Notes on a nanobody against a bacterial IDEAL domain-containing protein

The target is an IDEAL domain-containing protein from bacteria; the sequence used here may be only one domain of it. The binder is a nanobody, a single antibody domain that meets its target mainly through three loops, CDR1, CDR2 and CDR3. Structures and binding effects alike come from a structure prediction model scoring the interface; nothing here is measured. Both chains are numbered sequentially from their first residue.

Target: MKTKKEVLTSYLETAEETLLKINIRMEYVNKRHGEEQKQSFLRDLAELTADKKETENWVEFLKEEISKEK

Starting nanobody, the first parent: QVQLVESGGGLVQPGGRLRLSCAASGFTHSIDLMQWYRQSPGTERELVAAILIETGLTDYGDSVKGRFTISRDNAKTTVYLEMNSLKPEDTATYYCSAKASKKEYWGRGTQVTVSS

Computed backbone of the complex, before any changes:
């Protein structure tokens, strides 16, 4: 049976991986921007920015909850 | 309440200039993207300019590159469209849009008429 702290730590690992994936995707979209000037590049970046902000909020919450365990 | 309010439209002679403003208010999430679109009767809406609010990265429609400039204020709640070297083909209703938290919002539009 996993403890609350172990579950929270697992969630944090997943959340950090999600942030990394978002940043990688943003790098790709930025590199493609100058090749083809389409509205879709900025719209893609806006969508990824929204995802990043929400995931960062989740990471902050998880770190705070982990610090309360013990 | 979420609002986008455009202003600055009007009648101008060919070769003239105008500055449009779009003021955003009432948003509960940060705005990620603001855009200017335009539409003439009988045509589809056309992208004019876009700006990613966080970074300032911009993009323009082909027909306005080099003549129009999108910018934002320091508070990141108002965007501007500087329109130079205006042509009769630029005559349209200009709409502001904003994306926040994956939702898109639209203003009522402002009329720009370029005519002798």
């Amino acid at each position: 049976m996993k403890t609350k702290k172990e579950v929270l730590t697992s969630y944090l690992e997943t959340a950090e991986e999600t942030l990394l994936k978002i940043n990688i995707r943003m790098e790709y979209v930025n590199k493609r921007h100058g090749e083809e000037q389409k509205q879709s590049f900025l719209r893609d970046l806006a969508e990824l920015t929204a995802d990043k902000k929400e995931t960062e909020n989740w990471v902050e919450f998880l770190k705070e909850e982990i610090s309360k365990e013990k | 309440q979420v609002q986008l309010v455009e202003s600055g439209g009007g009648l101008v002679q060919p070769g003239g200039r105008l500055r449009l403003s779009c003021a955003a208010s009432g948003f509960t999430h940060s705005i990620d993207l603001m855009q200017w679109y335009r539409q003439s009767p009988g045509t589809e809406r056309e992208l004019v300019a876009a700006i990613l609010i966080e970074t300032g990265l911009t993009d323009y429609g082909d027909s306005v590159k080099g003549r129009f400039t999108i910018s934002r204020d320091n508070a990141k709640t108002t965007v501007y469209l500087e329109m130079n070297s205006l042509k009769p083909e630029d005559t349209a209703t200009y709409y502001c849009s904003a994306k926040a938290s994956k939702k898109e919002y639209w203003g009522r539009g402002t009329q720009v008429t370029v005519s002798s």

The modelled site lies on helical parts of the target. Leu42, Leu45, Ala46 and Ala50 offer a nonpolar surface, with Glu47 and Asp51 as nearby acids and Arg43 and Lys53 as nearby bases. In the parent, CDR1 and CDR2 cover the nonpolar part, while the CDR3 lysines Lys99 and Lys102 face the acids.

1. The change is Asp32 to Ser, in CDR1. The variant scores far below the parent, which stays in place. In the parent, binder Asp32 packs against target Ala46 and forms a salt bridge with target Lys53. With Ser32 the model finds no placement it trusts, so there are no new contacts to read. Serine is shorter and uncharged, and the loss of a negative charge near Lys53 probably matters.

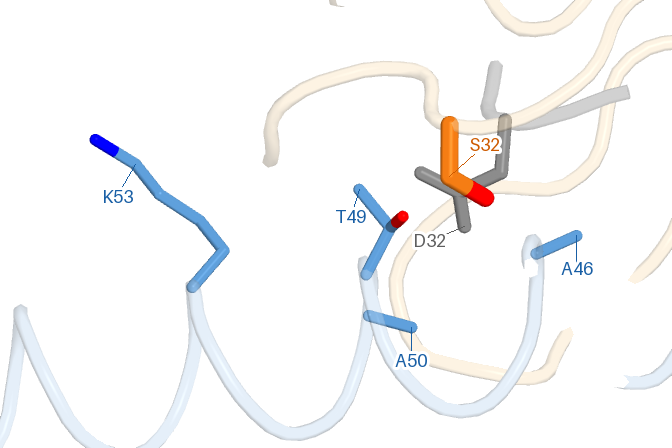
Asp32 to Ser near target residues Ala46, Thr49, Ala50 and Lys53, with the old side chain in gray, the new one in orange and the target's residues in blue. These views use one predicted model apiece and draw its polar contacts as dashes; the description keeps to bonds found in a majority of the models.

2. The change is Asp32 to Glu, at the same CDR1 position. The variant scores level with the parent, which is kept. Glu32 lies against target Ala46, Thr49 and Ala50, but the salt bridge that Asp32 makes with Lys53 no longer appears. Glutamate keeps the negative charge that serine lacks, which may be why it is tolerated even without a modelled salt bridge.

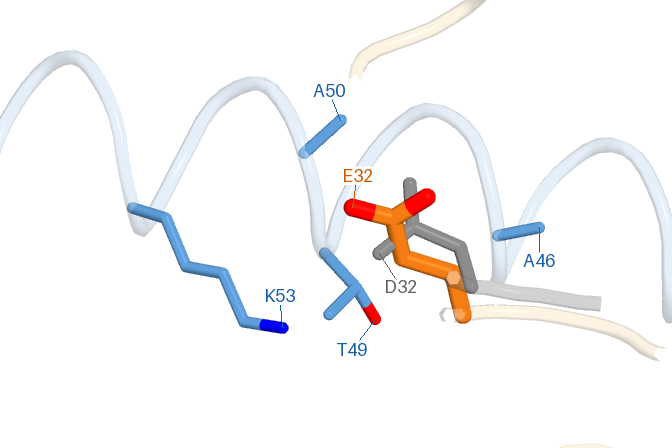
Asp32 to Glu, with target residues Ala46, Thr49, Ala50 and Lys53.

3. The change is Ser30 to Glu, also in CDR1. Predicted binding is about as strong as the parent's, and the parent stays. Ser30 hydrogen-bonds to target Lys53; Glu30 forms a salt bridge with that same lysine. The new charge pair brings no visible gain, perhaps because Lys53 already has acidic partners in binder Asp32 and Glu54.

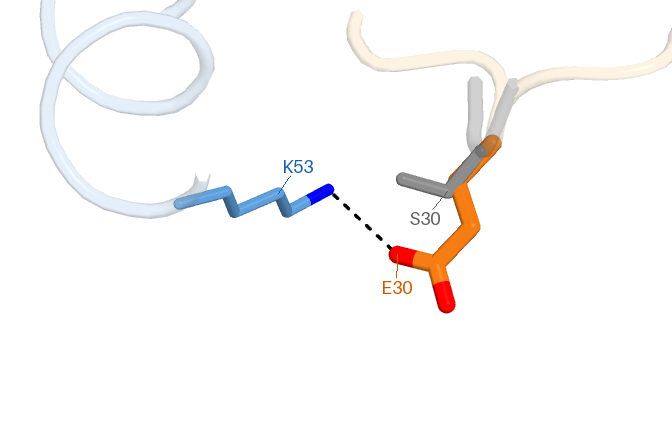
Ser30 to Glu beside target residue Lys53.

4. The change is Lys102 to Tyr, in CDR3. This variant and the parent score about the same, so the parent is retained. Lys102 packs on target Glu47 and Ala50 and forms salt bridges with Glu47 and Asp51. Tyr102 gives up both salt bridges, but it rests on Ala50 and Asp51 and hydrogen-bonds to Asp51, at its side chain and its backbone. Binder Asp59 also gains packing on target Gln39. Tyrosine's polar hydroxyl and aromatic ring plausibly make up for the lost charge.

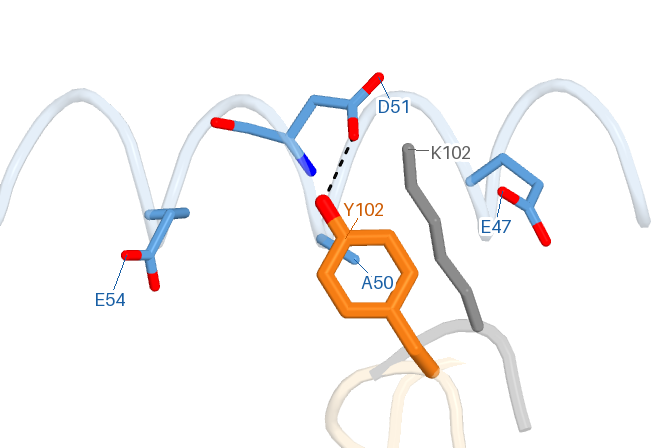
Lys102 to Tyr, with target residues Glu47, Ala50, Asp51 and Glu54.

5. The change is Asp59 to Arg, in CDR2. The variant scores below the parent, which remains the reference. Asp59 packs on target Leu42 in the parent, whereas the model gives no dependable position for Arg59. The swap turns a negative side chain into a larger, positive one. With the target's own Lys38 and Arg43 in this region, added positive charge is a likely handicap.

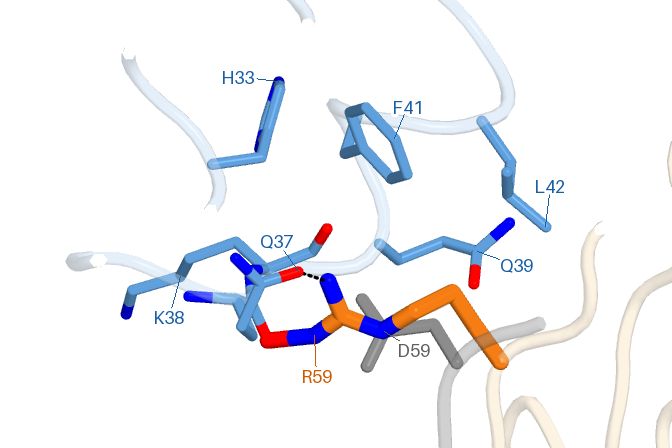
Asp59 to Arg, with target residues His33, Gln37, Lys38, Gln39, Phe41 and Leu42.

6. The change is Leu33 to Glu, in CDR1. Predicted binding is far weaker than the parent's, and the parent stands. Leu33 packs on target Leu42, Arg43 and Ala46, at the centre of the nonpolar contact. No credible arrangement emerges for Glu33. A charged side chain is costly to place against leucine and alanine, and having Arg43 close by evidently does not rescue it in the model.

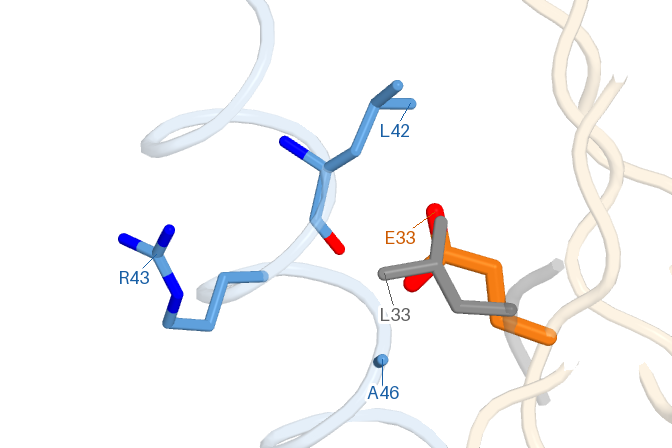
Leu33 to Glu, with target residues Leu42, Arg43 and Ala46.

7. The change is Lys99 to Tyr, in CDR3. The variant falls below the parent in score and is not carried forward. Lys99 forms a salt bridge with target Glu47. Tyr99 instead packs on Arg43, Ala46 and Glu47, which is more surface contact but no charge pair. Binder Lys102 also loses both its packing on Glu47 and its salt bridge with it. The likely cost is the weakened pairing of positive charge with Glu47.

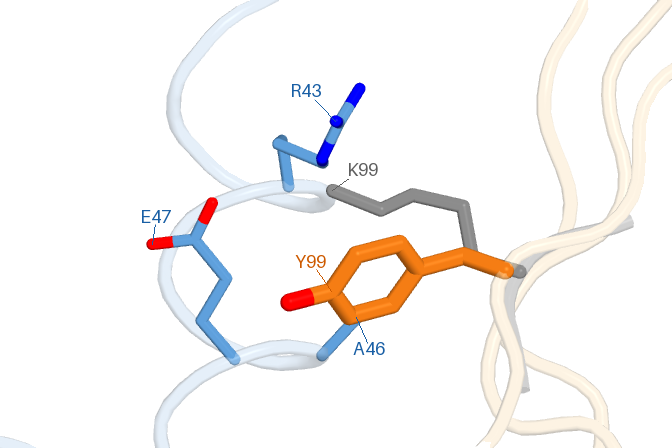
Lys99 to Tyr, with target residues Arg43, Ala46 and Glu47.

8. The change is Lys102 to Met, in CDR3. The variant scores far below the parent, which is unchanged. Lys102 reaches target Glu47 and Asp51 through salt bridges and also packs on Glu47 and Ala50. For Met102 the model offers no pose worth interpreting. Methionine is long and flexible like lysine but has neither charge nor a hydrogen-bonding group to suit the acids. Tyr102, which can hydrogen-bond to Asp51, holds level, so a polar group seems to be what this position needs.

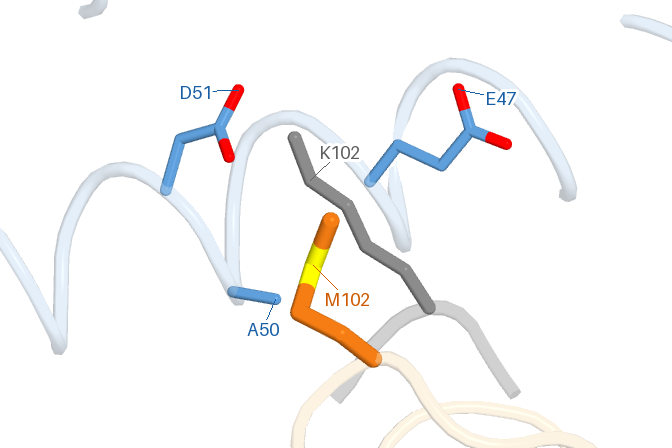
Lys102 to Met, with target residues Glu47, Ala50 and Asp51.

9. The change is Leu33 to Trp, in CDR1. Predicted binding drops far below that of the parent, which is kept. The leucine's packing on target Leu42, Arg43 and Ala46 has no reliable counterpart, because Trp33 is not placed with confidence. Tryptophan is nonpolar enough for the surface but much bulkier than leucine, so lack of room is the probable problem.

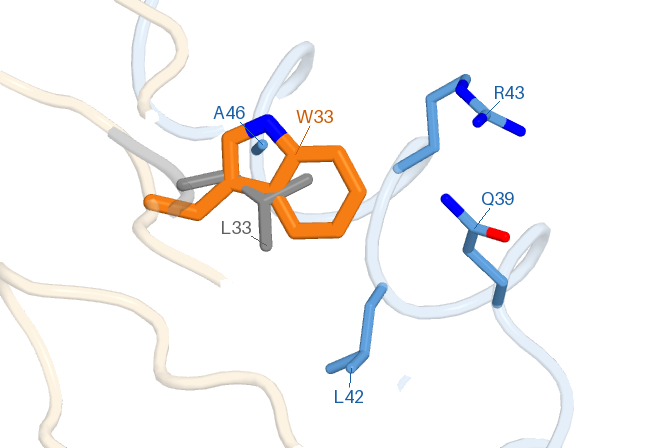
Leu33 to Trp, with target residues Gln39, Leu42, Arg43 and Ala46.

10. The change is Leu33 to Phe, at the same CDR1 position. The variant scores far below the parent, and the parent continues. Phe33 is smaller than tryptophan, yet the model again fails to commit to a placement against target Leu42, Arg43 and Ala46. The aromatic ring is still larger than leucine's side chain, which fits the idea of a tight space.

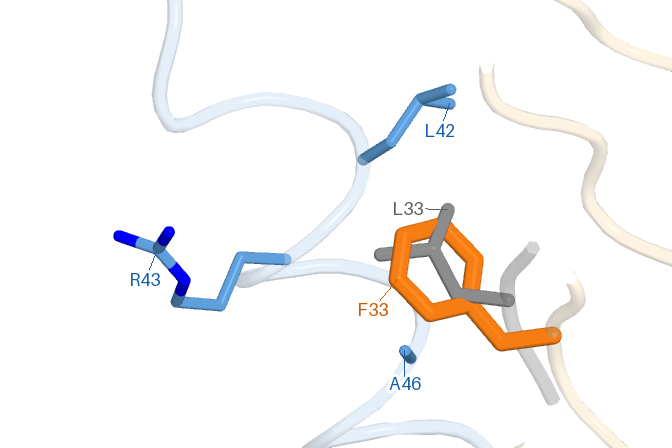
Leu33 to Phe, with target residues Leu42, Arg43 and Ala46.

11. The change is Leu52 to Lys, in CDR2. The variant is predicted to bind far more weakly than the parent, which stays. Leu52 packs on target Leu45 and Ala46, both nonpolar. The model yields no trustworthy pose for Lys52. Lysine's positive charge is a poor match for that pair, and this is the simplest explanation.

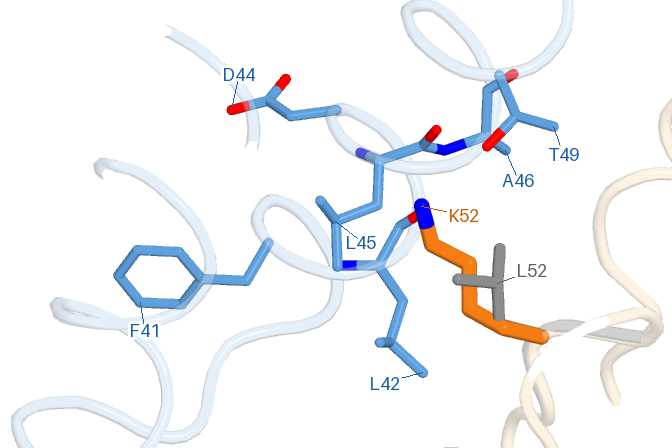
Leu52 to Lys, laid onto the earlier design's pose, with target residues Phe41, Leu42, Asp44, Leu45, Ala46 and Thr49.

12. The change is Leu57 to Arg, in CDR2. Its score is about the same as the parent's, so the parent is not replaced. Leu57 packs on target His33 and Leu42. Arg57 keeps the Leu42 contact, adds Phe41 and hydrogen-bonds to Asn30, while the His33 contact goes. Nearby, binder Leu47 and Asp59 both gain packing on target Ser40, and Asp59 hydrogen-bonds to it. Arginine's long side chain can combine packing with a polar contact, which may offset the loss of leucine.

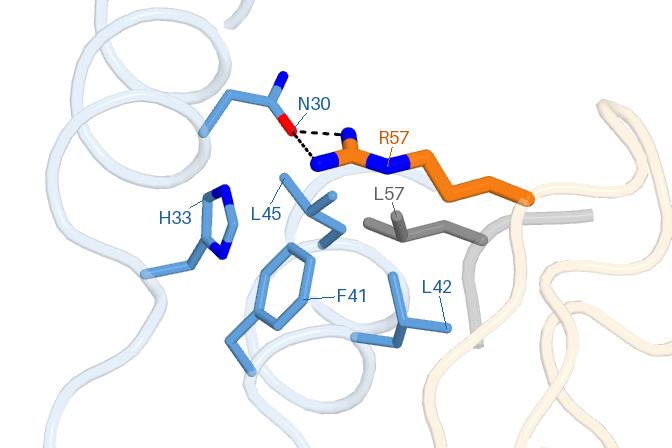
Leu57 to Arg, with target residues Asn30, His33, Phe41, Leu42 and Leu45.

13. The change is Leu33 to Val, in CDR1. The variant scores far below the parent, which holds its place. Valine is nonpolar like leucine but one carbon shorter, and the model reaches no firm pose with it. It probably fills the space by target Leu42, Arg43 and Ala46 less well.

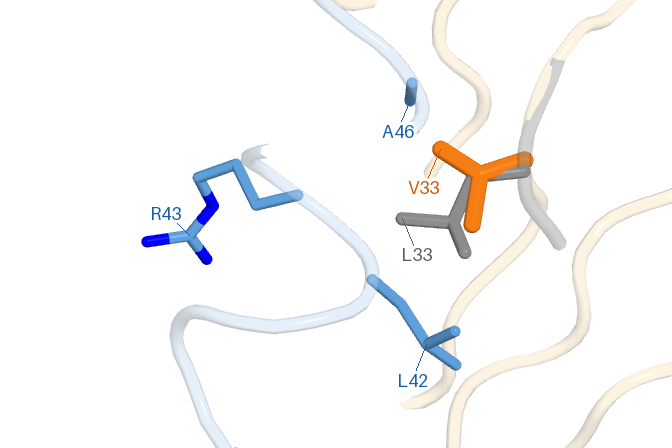
Leu33 to Val, with target residues Leu42, Arg43 and Ala46.

14. The change is Leu52 to Phe, in CDR2. The variant scores above the parent and becomes the new parent. Leu52 packs on target Leu45 and Ala46; Phe52 keeps Leu45, drops Ala46 and takes up Thr49. Around it, binder Asp32 also packs on Thr49, and Asp59 packs on Gln39 and hydrogen-bonds to the backbone of Lys38. The larger nonpolar ring probably suits this surface, just as a charged lysine does not.

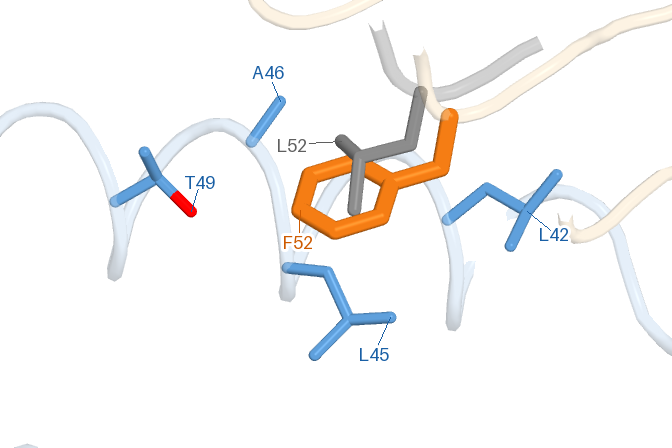
Leu52 to Phe, with target residues Leu42, Leu45, Ala46 and Thr49.

15. The change is Leu33 to Ile, in CDR1, now alongside Phe52. Predicted binding is far weaker than the parent's, and the parent remains. Isoleucine has the same number of carbons as leucine and is just as nonpolar, but it branches closer to the backbone. No confident placement results against target Leu42, Arg43 and Ala46, so shape, not only size or polarity, appears to count.

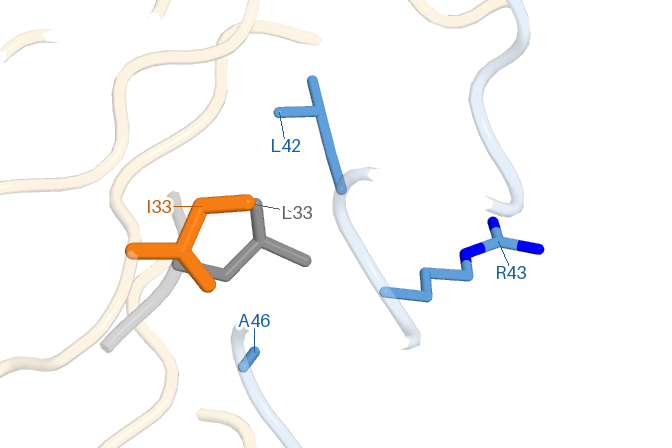
Leu33 to Ile, with target residues Leu42, Arg43 and Ala46.

16. The change is Leu33 to Ala, again in CDR1. The variant scores far below the parent, which is retained. Alanine removes most of the side chain that packs on target Leu42, Arg43 and Ala46, and the model cannot settle the complex. The likely reason is lost nonpolar contact.

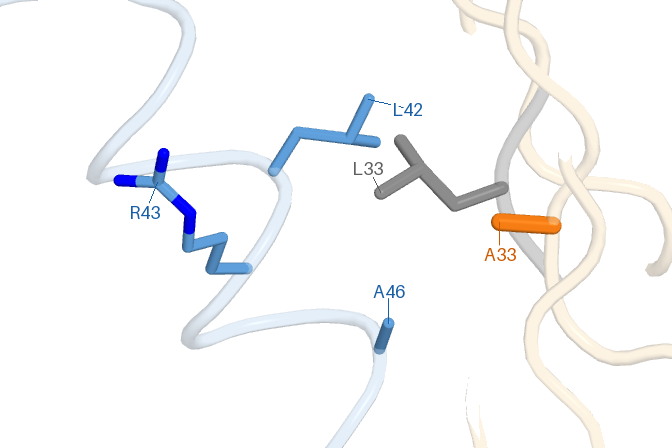
Leu33 to Ala, with target residues Leu42, Arg43 and Ala46.

17. The change is Asp59 to Leu, in CDR2. The variant scores above the parent and takes over as the parent. Beside Phe52, Asp59 hydrogen-bonds to target His33 and to the backbone of Lys38, and packs on Gln37, Lys38, Gln39 and Leu42. Leu59 gives up the hydrogen bonds and the Leu42 contact, but packs on His33, Gln37, Lys38 and Gln39. Binder Gln35 switches its hydrogen bond from Arg43 to Gln39, and binder Tyr37 gains one to Gln39. Nonpolar packing seems to be worth more here than the aspartate's polar contacts, though the contacts alone do not prove it.

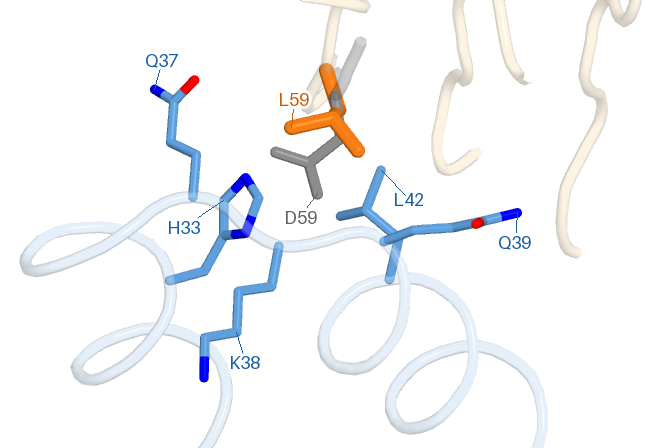
Asp59 to Leu, with target residues His33, Gln37, Lys38, Gln39 and Leu42.

18. The change is Leu57 to Lys, in CDR2. The variant scores below the parent, which is kept. Lys57 packs on the same target residues as Leu57, His33 and Leu42, while binder Phe52 loses its contact with Thr49. Lysine brings a charge that finds no acidic partner in the model, a plausible cost. Arg57, tried in the earlier parent, at least gains a hydrogen bond to Asn30.

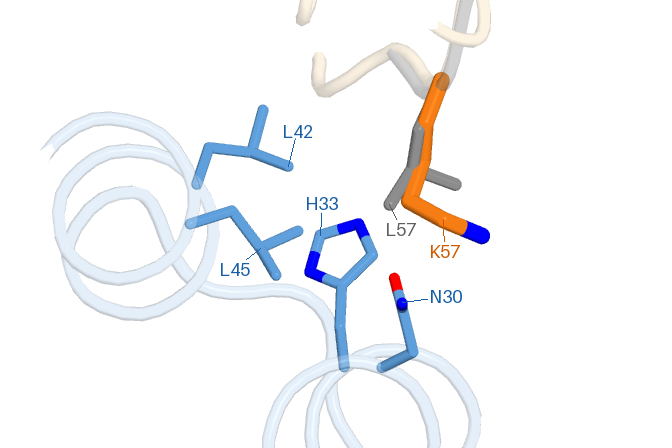
Leu57 to Lys, with target residues Asn30, His33, Leu42 and Leu45.

The best design is therefore the last parent, which carries Leu52 to Phe and Asp59 to Leu. It scores far above the starting nanobody, and the model is moderately confident in its interface. Whether it binds in reality is unknown.

Final design: QVQLVESGGGLVQPGGRLRLSCAASGFTHSIDLMQWYRQSPGTERELVAAIFIETGLTLYGDSVKGRFTISRDNAKTTVYLEMNSLKPEDTATYYCSAKASKKEYWGRGTQVTVSS

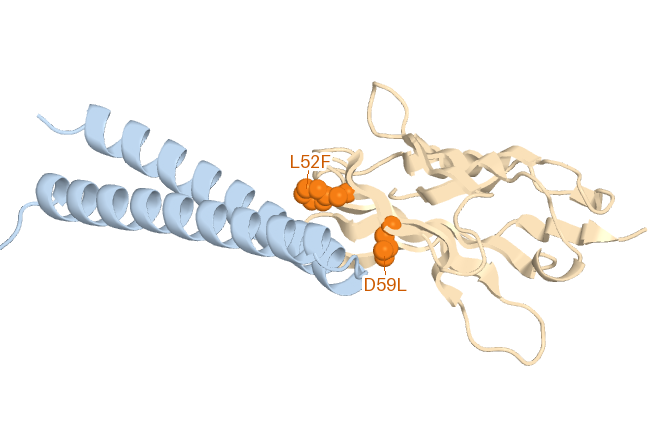
The whole final complex, with the target in pale blue, the binder in pale orange and the side chains that differ from the start as orange spheres.

What the predictions favor for this target is a nonpolar centre with charges matched around it. Binder position 33 is the strictest: leucine packs on target Leu42, Arg43 and Ala46, and every replacement tried, whether larger, smaller, branched differently or charged, scores far lower. Position 52 wants a nonpolar side chain, with phenylalanine ahead of leucine and lysine to be avoided. Position 59 favors leucine over aspartate, and arginine does worse than aspartate. Position 57 is best left as leucine; arginine holds level in the first parent, but lysine scores lower in the last.

Around that centre, charge and polarity should answer the target. Position 32 calls for an acid near Lys53, aspartate or glutamate but not serine. Position 30 accepts serine or glutamate equally. Position 102 needs a group that can meet Asp51, so lysine or tyrosine serves and methionine does not. Position 99 favors lysine facing Glu47 over tyrosine, though that rests on a single comparison. The main things to avoid are charge against the leucine and alanine surface, and the loss of polar partners for the target's acids.